Client: The target is an IS110 family transposase from Alphaproteobacteria, possibly just one domain of it. Where does the binder sit?

Consultant: On a largely hydrophobic surface formed by a helix and neighboring strands, edged with loops and charged side chains. The structures and binding outcomes here are all computed, not measured.

Client: The binder is a nanobody, and both chains are numbered sequentially.

The target sequence is: MDQNSTIIAVVELSQSSWLVAGMLPGVERQPRKKLEPNPERLLGLLHRWRDEAVKASRTITRIALAFEAGRSPPRYRVEENL

The starting nanobody is: QVQLQESGGGLVQPGGSLRLSCIASGRTDSTDAIGWFRQVPGKERTFVSGIFLIIGYPYYVNSVKGRFTISRDRAKNTVYLQMNSLKPEDTAVYYCAALDFSRLREYWGQGTQVTVSS

Folding the sequences together gives this model.
Amino acid sequence: MDQNSTIIAVVELSQSSWLVAGMLPGVERQPRKKLEPNPERLLGLLHRWRDEAVKASRTITRIALAFEAGRSPPRYRVEENL
Amino acid sequence: QVQLQESGGGLVQPGGSLRLSCIASGRTDSTDAIGWFRQVPGKERTFVSGIFLIIGYPYYVNSVKGRFTISRDRAKNTVYLQMNSLKPEDTAVYYCAALDFSRLREYWGQGTQVTVSS
């Protein structure tokens, strides 16, 4: 996995909120956001994070997602065609 | 691409029930979540309930908790919204959406009308 072109997002799901932590290439801090449970809010956040990485002069070729809810094992999804 | 077809809308009295269906076809293996949204003319489309497919975990807005239940039939590529104890304020066009977070894509059905009226 090329860390210079991959956004990693970890989504911690609960019934009241979604906590999202990101690792963006070219961005020093790891952004975190608390979202109301609404998948369009999550999609919008990921759009913004890709834009932030692009502003830091990175080409983003994939977003890797991990979803975690309660006691369930984390589930991962990686997509290469942005 | 993902194609979505909603069905199950109609006219119902307050307190009644309806079951909406969202049948997905095409490239469905890239979908992270299926969500139900609703829209009243002149207003923004709002989230109602959704399910993350990989993890099988449902979510509801507070106004429908306890009244609506989202479920999935994996074999039929269908997501259902069981709507009980319907109220006039539930009247709207209901849309299902398929969300591909990794590709930053969303796909929408054409909508099904739900009318709750005496």
């Amino acid at each position: 996995m090329d860390q210079n072109s991959t956004i990693i997002a970890v989504v911690e799901l609960s019934q009241s909120s979604w906590l999202v932590a990101g690792m963006l290439p070219g961005v020093e801090r790891q952004p975190r956001k608390k979202l109301e449970p609404n998948p369009e809010r999550l999609l919008g956040l990921l759009h913004r994070w890709r834009d932030e990485a692009v502003k830091a002069s990175r080409t983003i070729t994939r977003i890797a997602l991990a979803f975690e809810a309660g006691r369930s094992p984390p589930r991962y999804r990686v997509e290469e065609n942005l | 691409q993902v194609q979505l077809q909603e069905s199950g809308g109609g006219l119902v009295q307050p307190g009644g029930s309806l079951r909406l269906s969202c049948i997905a076809s095409g490239r469905t293996d890239s979908t992270d979540a299926i969500g139900w949204f609703r829209q009243v003319p002149g207003k923004e489309r709002t989230f109602v309930s959704g399910i993350f497919l990989i993890i099988g975990y449902p979510y509801y807005v507070n106004s429908v908790k306890g009244r609506f239940t989202i479920s999935r039939d994996r074999a039929k590529n269908t997501v259902y919204l069981q709507m009980n104890s319907l109220k006039p304020e539930d009247t709207a066009v209901y849309y299902c959406a398929a969300l591909d977070f990794s590709r930053l894509r969303e796909y929408w059905g054409q909508g099904t009308q739900v009318t709750v009226s005496s």

Would S30E, Y57R and R103F together be a step backward for this binder?

Consultant: Yes, predicted binding worsens. In CDR1, S30 makes a backbone hydrogen bond to target R77, which E30 only grazes. In CDR2, Y57 hydrogen-bonds to target Q15 and rests on A69, whereas R57 just skims the area. In CDR3, F103 finds new contacts with target R62 and N81. The losses may outweigh the gains, but no single mutation can be blamed. The starting design remains the parent, the best design so far, on which the next variant is built.

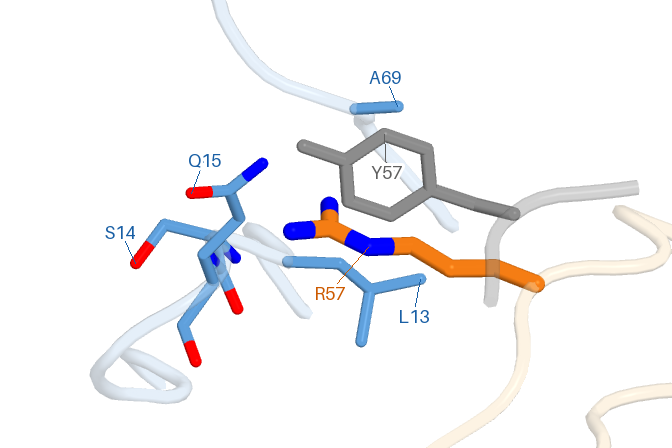
Y57R near target L13, S14, Q15 and A69, with the old side chain in gray, the new one in orange and target residues in blue. Only one of the repeated predictions is pictured each time, with dashes for its possible hydrogen bonds; the description keeps to bonds found in a majority of the models.

Client: Does Y57W alone strengthen how the binder holds onto the target?

Consultant: No, modelled binding gets weaker. Tryptophan lies against target S14, Q15 and A69 but lacks tyrosine's hydrogen bond to Q15, and binder F52 loses touch with target L42. The bulkier ring may fit this edge less well, so the parent keeps Y57.

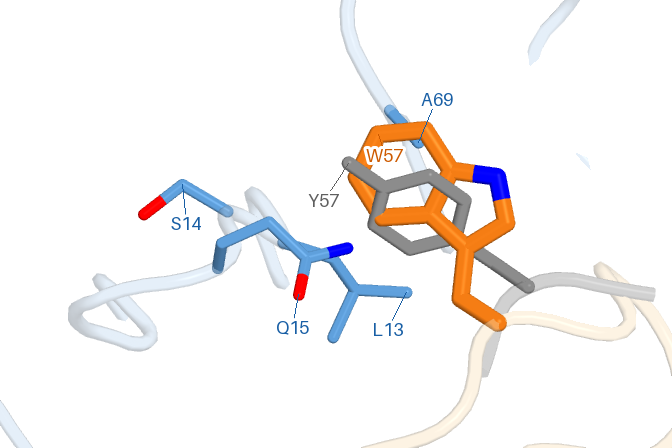
Y57W beside target L13, S14, Q15 and A69.

Client: Is the interaction likely to be reinforced by F101I, S102Y and R103N in CDR3?

Consultant: No, it is predicted to be badly undermined, and the variant cannot be placed reliably on the target. In the parent, F101 nestles among target P39, L42, L43, L46 and L65, S102 hydrogen-bonds to target R77, and R103 has no steady partner. Losing the ring from that hydrophobic pocket is a plausible cause, though this variant doesn't isolate it.

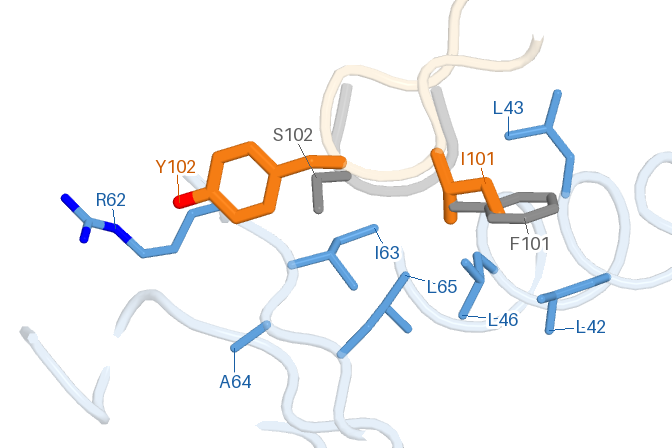
F101I and S102Y with target L42, L43, L46 and R62 through L65.

Client: Would L104N be a step backward?

Consultant: Yes, a large one in the prediction, with no dependable bound arrangement. Binder L104 fits against target L43, L46 and I63, with H47 and R50 alongside. Asparagine is roughly similar in size but polar, so the patch probably needs a side chain that is comfortable away from water.

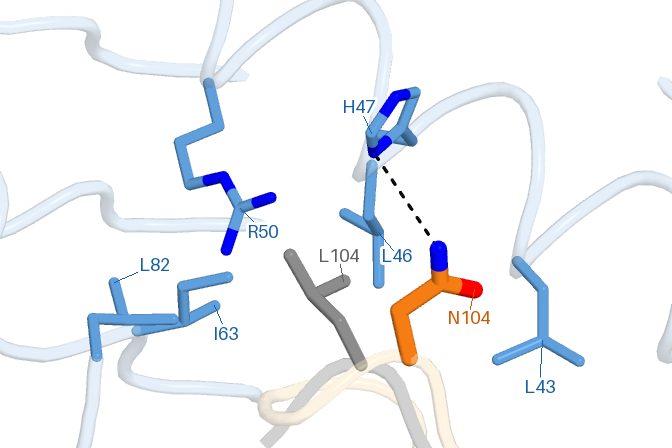
L104N with target L43, L46, H47, R50 and I63.

Client: Does F101V strengthen the binder's hold?

Consultant: No, predicted binding gets much weaker, and where the binder sits becomes uncertain. This time the phenylalanine is changed alone. Valine is hydrophobic too, but short and branched close to the backbone, so it probably cannot span the pocket from target P39 to L65.

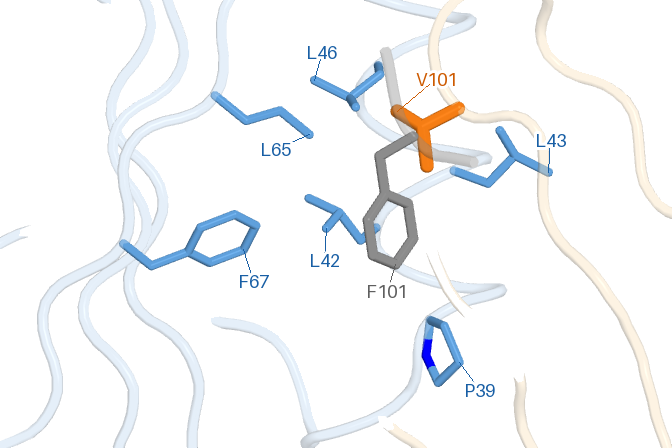
F101V with target P39, L42, L43, L46, L65 and F67.

Client: Is the interaction likely to be reinforced by T31D, D32Q and F101Q?

Consultant: No, it is likely undermined severely, and no trustworthy complex emerges. In the parent's CDR1, T31 brushes target R77 and D32 forms a salt bridge with it. The variant removes the charge at 32 and swaps the ring at 101 for a polar amide. Either could hurt, and the effects cannot be separated. The starting design is still the parent.

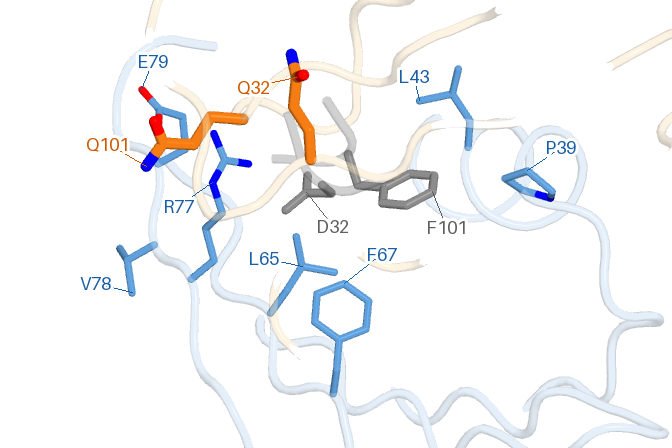
F101Q and D32Q, with the variant laid onto the parent's pose, near target P39, L43, L65, F67 and R77.

Client: Would E106R be a step backward?

Consultant: No, a predicted step forward. E106, in CDR3, touches target L43 but holds its negative charge close to target E40. Arginine lies against E40 and forms a salt bridge with it. Turning repulsion into attraction is the likely benefit, even though binder F52 loses contact with target L42. E106R is carried into the new parent.

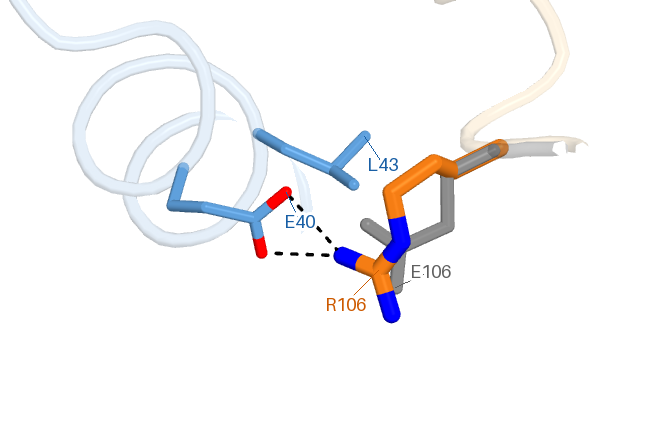
E106R beside target E40 and L43.

Client: Does D29T strengthen the hold on the target?

Consultant: No, computed binding stays roughly where it was. D29, in CDR1, makes a backbone hydrogen bond to target R77, while T29 hardly reaches that residue. A hydrogen bond from binder Y57 to target Q15 also goes. Neither seems decisive here, and the parent keeps D29.

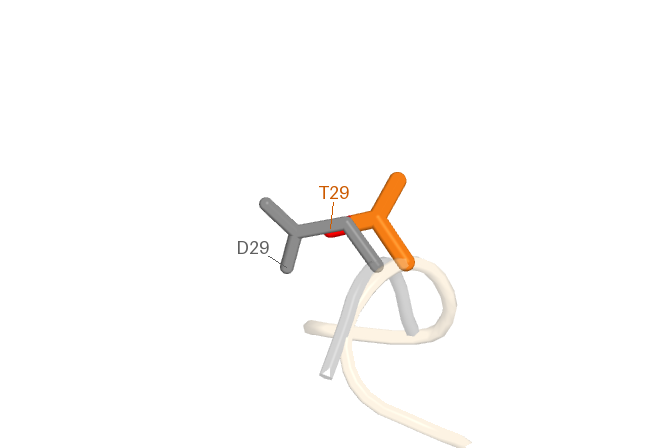
D29T, with no target residue close enough to be drawn.

Client: Is the interaction likely to be reinforced by R105K?

Consultant: No, likely left as is. Either side chain at this CDR3 position makes only glancing contact with target L43, and both are long and positive. Little changes at the interface, and R105 stays.

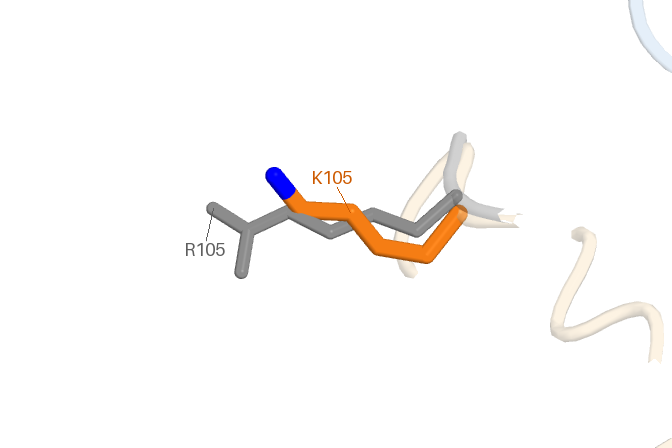
R105K, with no target residue near enough to show.

Client: Would L104R be a step backward?

Consultant: Yes, binding is predicted to worsen. Arginine still lies along target L46, H47 and R50, and adds a hydrogen bond to H47. But it gives up leucine's contacts with target L43 and I63 and puts a positive charge near R50. Binder F101 also slips away from target L46 and L65. The new hydrogen bond apparently cannot pay for poorer hydrophobic contact and charge repulsion.

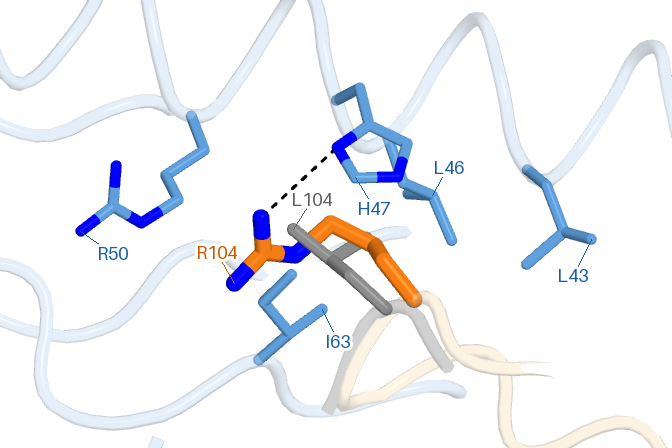
L104R among target L43, L46, H47, R50 and I63.

Client: Does L99Y strengthen the binder's hold?

Consultant: Yes, it strengthens modelled binding. L99, in CDR3, touches only target P39. Tyrosine extends across P39, E40 and L43 and hydrogen-bonds to E40. A ring with a polar tip seems well suited to this spot, where hydrophobic surface meets an acid. Elsewhere, binder I55 gains contact with target L13, while R106 fits less closely against E40 but keeps its salt bridge. L99Y joins E106R in the parent.

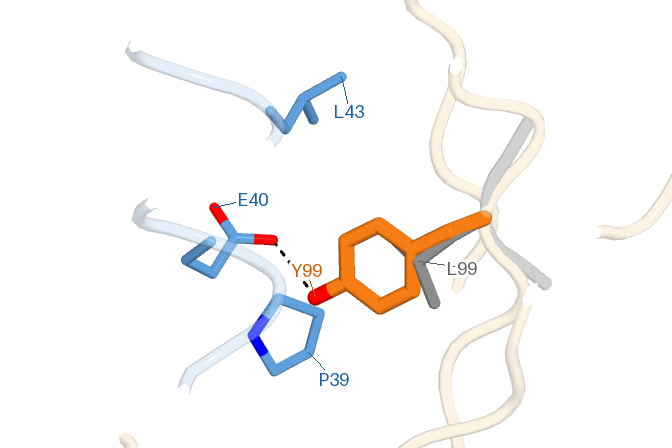
L99Y with target P39, E40 and L43.

Client: Is the interaction likely to be reinforced by L53W, Y57F and S102G?

Consultant: Yes, likely reinforced. Binder position 53, in CDR2, has no steady target contact before or after. F57 gives up tyrosine's hydrogen bonds to target Q15 but lies against L13, S14, Q15 and A69. In this parent, S102 hydrogen-bonds to the backbone of target I63 and touches E79, whereas G102 only skims I63 and L65. Binder R106 settles back against target E40, and I55 eases off L13.

With hydrogen bonds lost, the contacts don't readily explain the gain, and no mutation can take the credit alone. All three are carried forward.

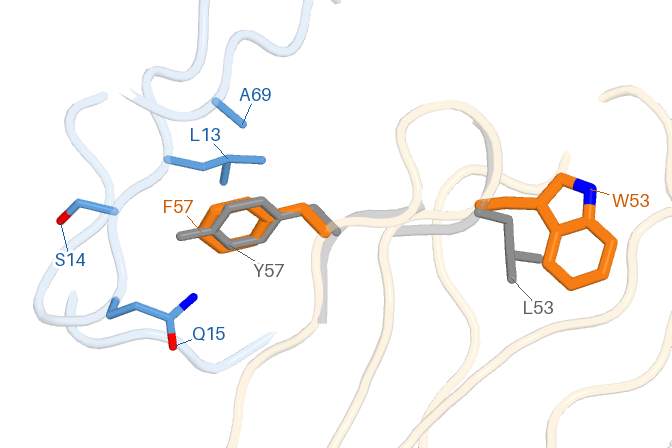
Y57F and L53W, with target L13, S14, Q15 and A69.

Client: Would D32P be a step backward?

Consultant: Yes, predicted binding worsens. In the current parent, D32 rests against target F67, and proline does the same, so the contacts leave the drop unexplained. Proline restricts the backbone and removes a charge, either of which might unsettle CDR1. D32 stays.

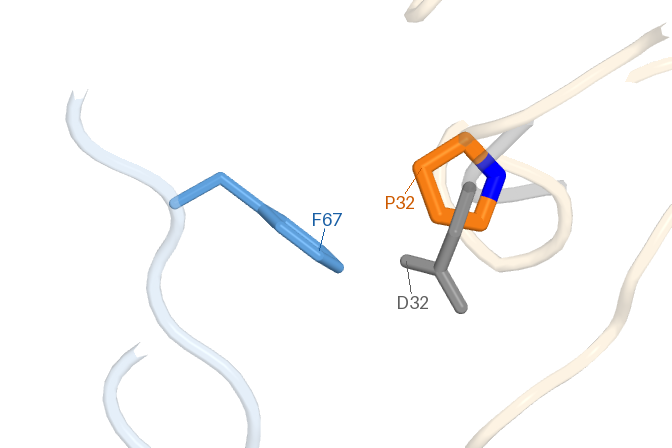
D32P next to target F67.

Client: Does P58G strengthen the hold on the target?

Consultant: No, modelled binding is about unchanged. This CDR2 position hydrogen-bonds to target Q15 through its backbone, which glycine does too, so the side chain probably matters little. Binder R103 comes near the like-charged target R77, and R106 loosens against E40, with no clear net cost. The parent keeps P58.

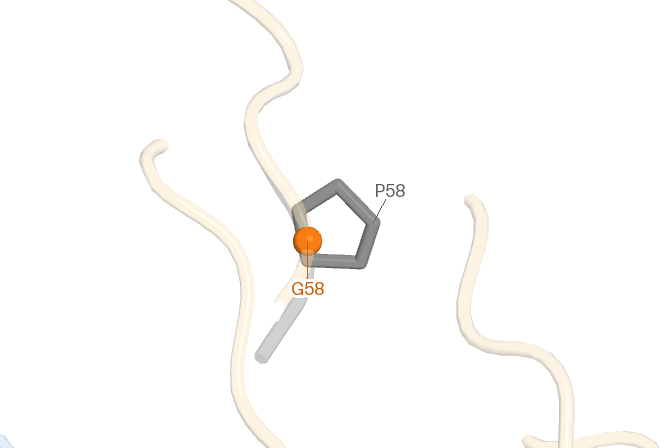
P58G, with no target residue close enough to appear.

Client: Is the interaction likely to be reinforced by F101T?

Consultant: No, it is likely undermined, and heavily. The parent's F101 reaches target P39, L42, L43, L46, L65 and F67, and threonine retains only L46 and L65. Other contacts shift: binder F52 meets target L42, I55 replaces D32 against target F67, and the L104 backbone hydrogen-bonds to target H47. None of that seems to compensate for an underfilled pocket, which fits the valine result.

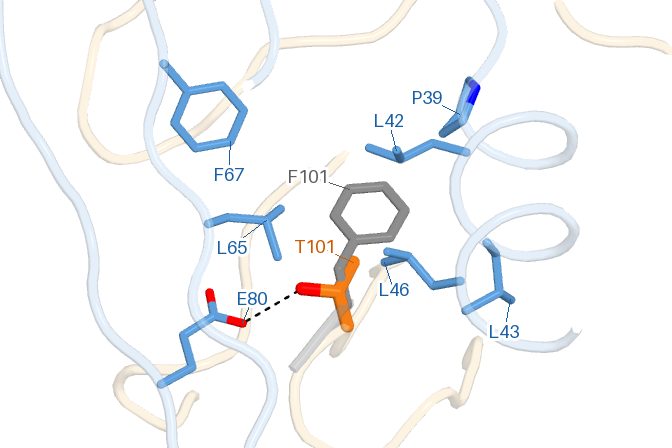
F101T with target P39, L42, L43, L46, L65 and F67.

Client: Would F52I, F101M and L104Y together be a step backward?

Consultant: Yes, computed binding worsens sharply. Yet I52, in CDR2, keeps phenylalanine's contacts with target L13, W18 and F67. M101 retains the pocket contacts except target F67, and Y104 retains its patch except target L43. Such modest losses don't fully explain so large a drop. Touching the same residues may not mean fitting them as snugly, but the blame cannot be divided among the mutations.

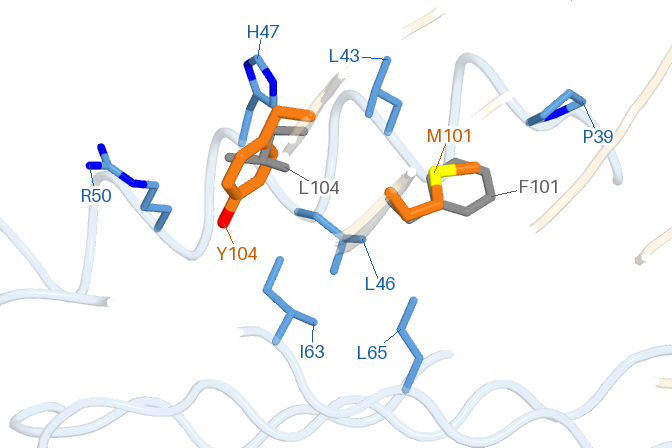
F101M and L104Y with target P39, L43, L46, H47, R50, I63 and L65.

Client: Does I55M strengthen the binder's hold?

Consultant: No, predicted binding stays roughly level. I55, in CDR2, sits loosely by target L13, F67 and A69. The longer methionine makes firmer contact with them and extends to target E68 and R75. That added contact brings no clear benefit, perhaps because a flexible side chain pays a price for being held still. The parent keeps I55.

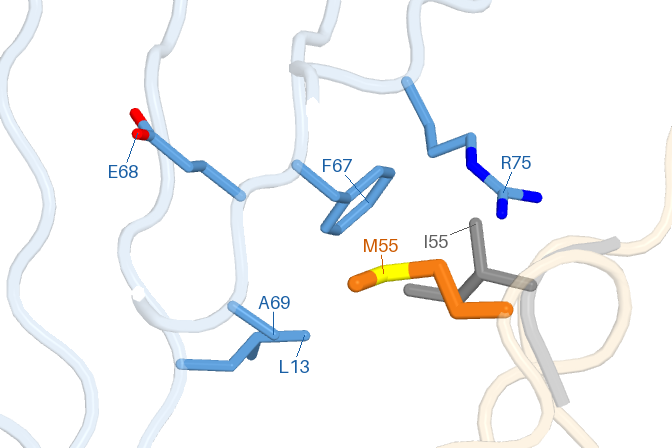
I55M with target L13, F67, E68, A69 and R75.

Client: Is the interaction likely to be reinforced by R105P?

Consultant: No, it is predicted to be severely undermined, leaving the binder without a reliable position. R105 only brushes target L43, and lysine is tolerated there, so lost contact is an unlikely cause. Proline probably distorts the backbone between binder L104 and R106, both of which engage the target.

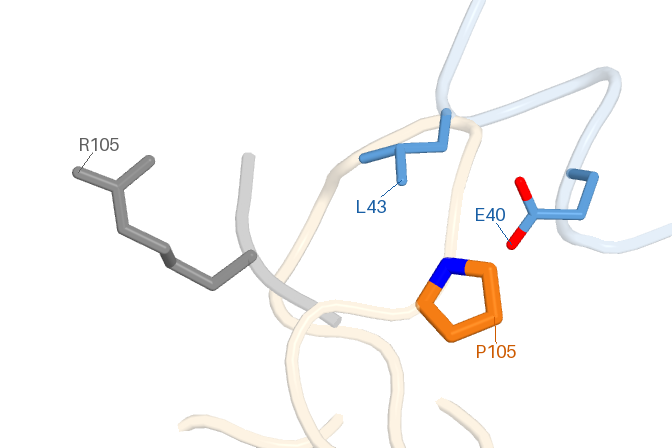
R105P, with the variant laid onto the parent's pose, near target E40 and L43.

Client: Which design comes out best overall?

Consultant: The one carrying L53W, Y57F, L99Y, S102G and E106R. It is predicted to bind far better than the start, and its modelled interface is confident.

Its sequence is: QVQLQESGGGLVQPGGSLRLSCIASGRTDSTDAIGWFRQVPGKERTFVSGIFWIIGFPYYVNSVKGRFTISRDRAKNTVYLQMNSLKPEDTAVYYCAAYDFGRLRRYWGQGTQVTVSS

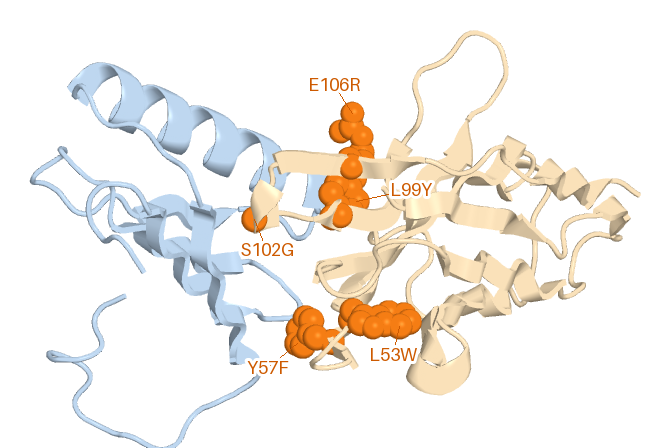
The whole final complex, with the target in pale blue, the binder in pale orange and the side chains that differ from the start as orange spheres.

Client: So what does this target want from a binder?

Consultant: The predictions favor a hydrophobic center supplied by CDR3: phenylalanine at binder 101, filling the pocket lined by target P39, L42, L43, L46, L65 and F67, and leucine at 104, against target L43, L46 and I63. Beside that center, target E40 favors a hydrogen-bonding tyrosine at binder 99 and a positive arginine at 106.

In the best model, binder F52, F57 and Y59 spread aromatic rings over target L13, W18, A69 and their neighbors, while framework F37 and F47 cover target N38 to E40. Those contacts are less well tested individually. There is some latitude in the binder, which tolerates T29, M55, G58 and K105.

The predictions argue against small side chains at binder 101, polar or positive ones at 104, an acid facing target E40, tryptophan at 57, and proline at 32 or 105.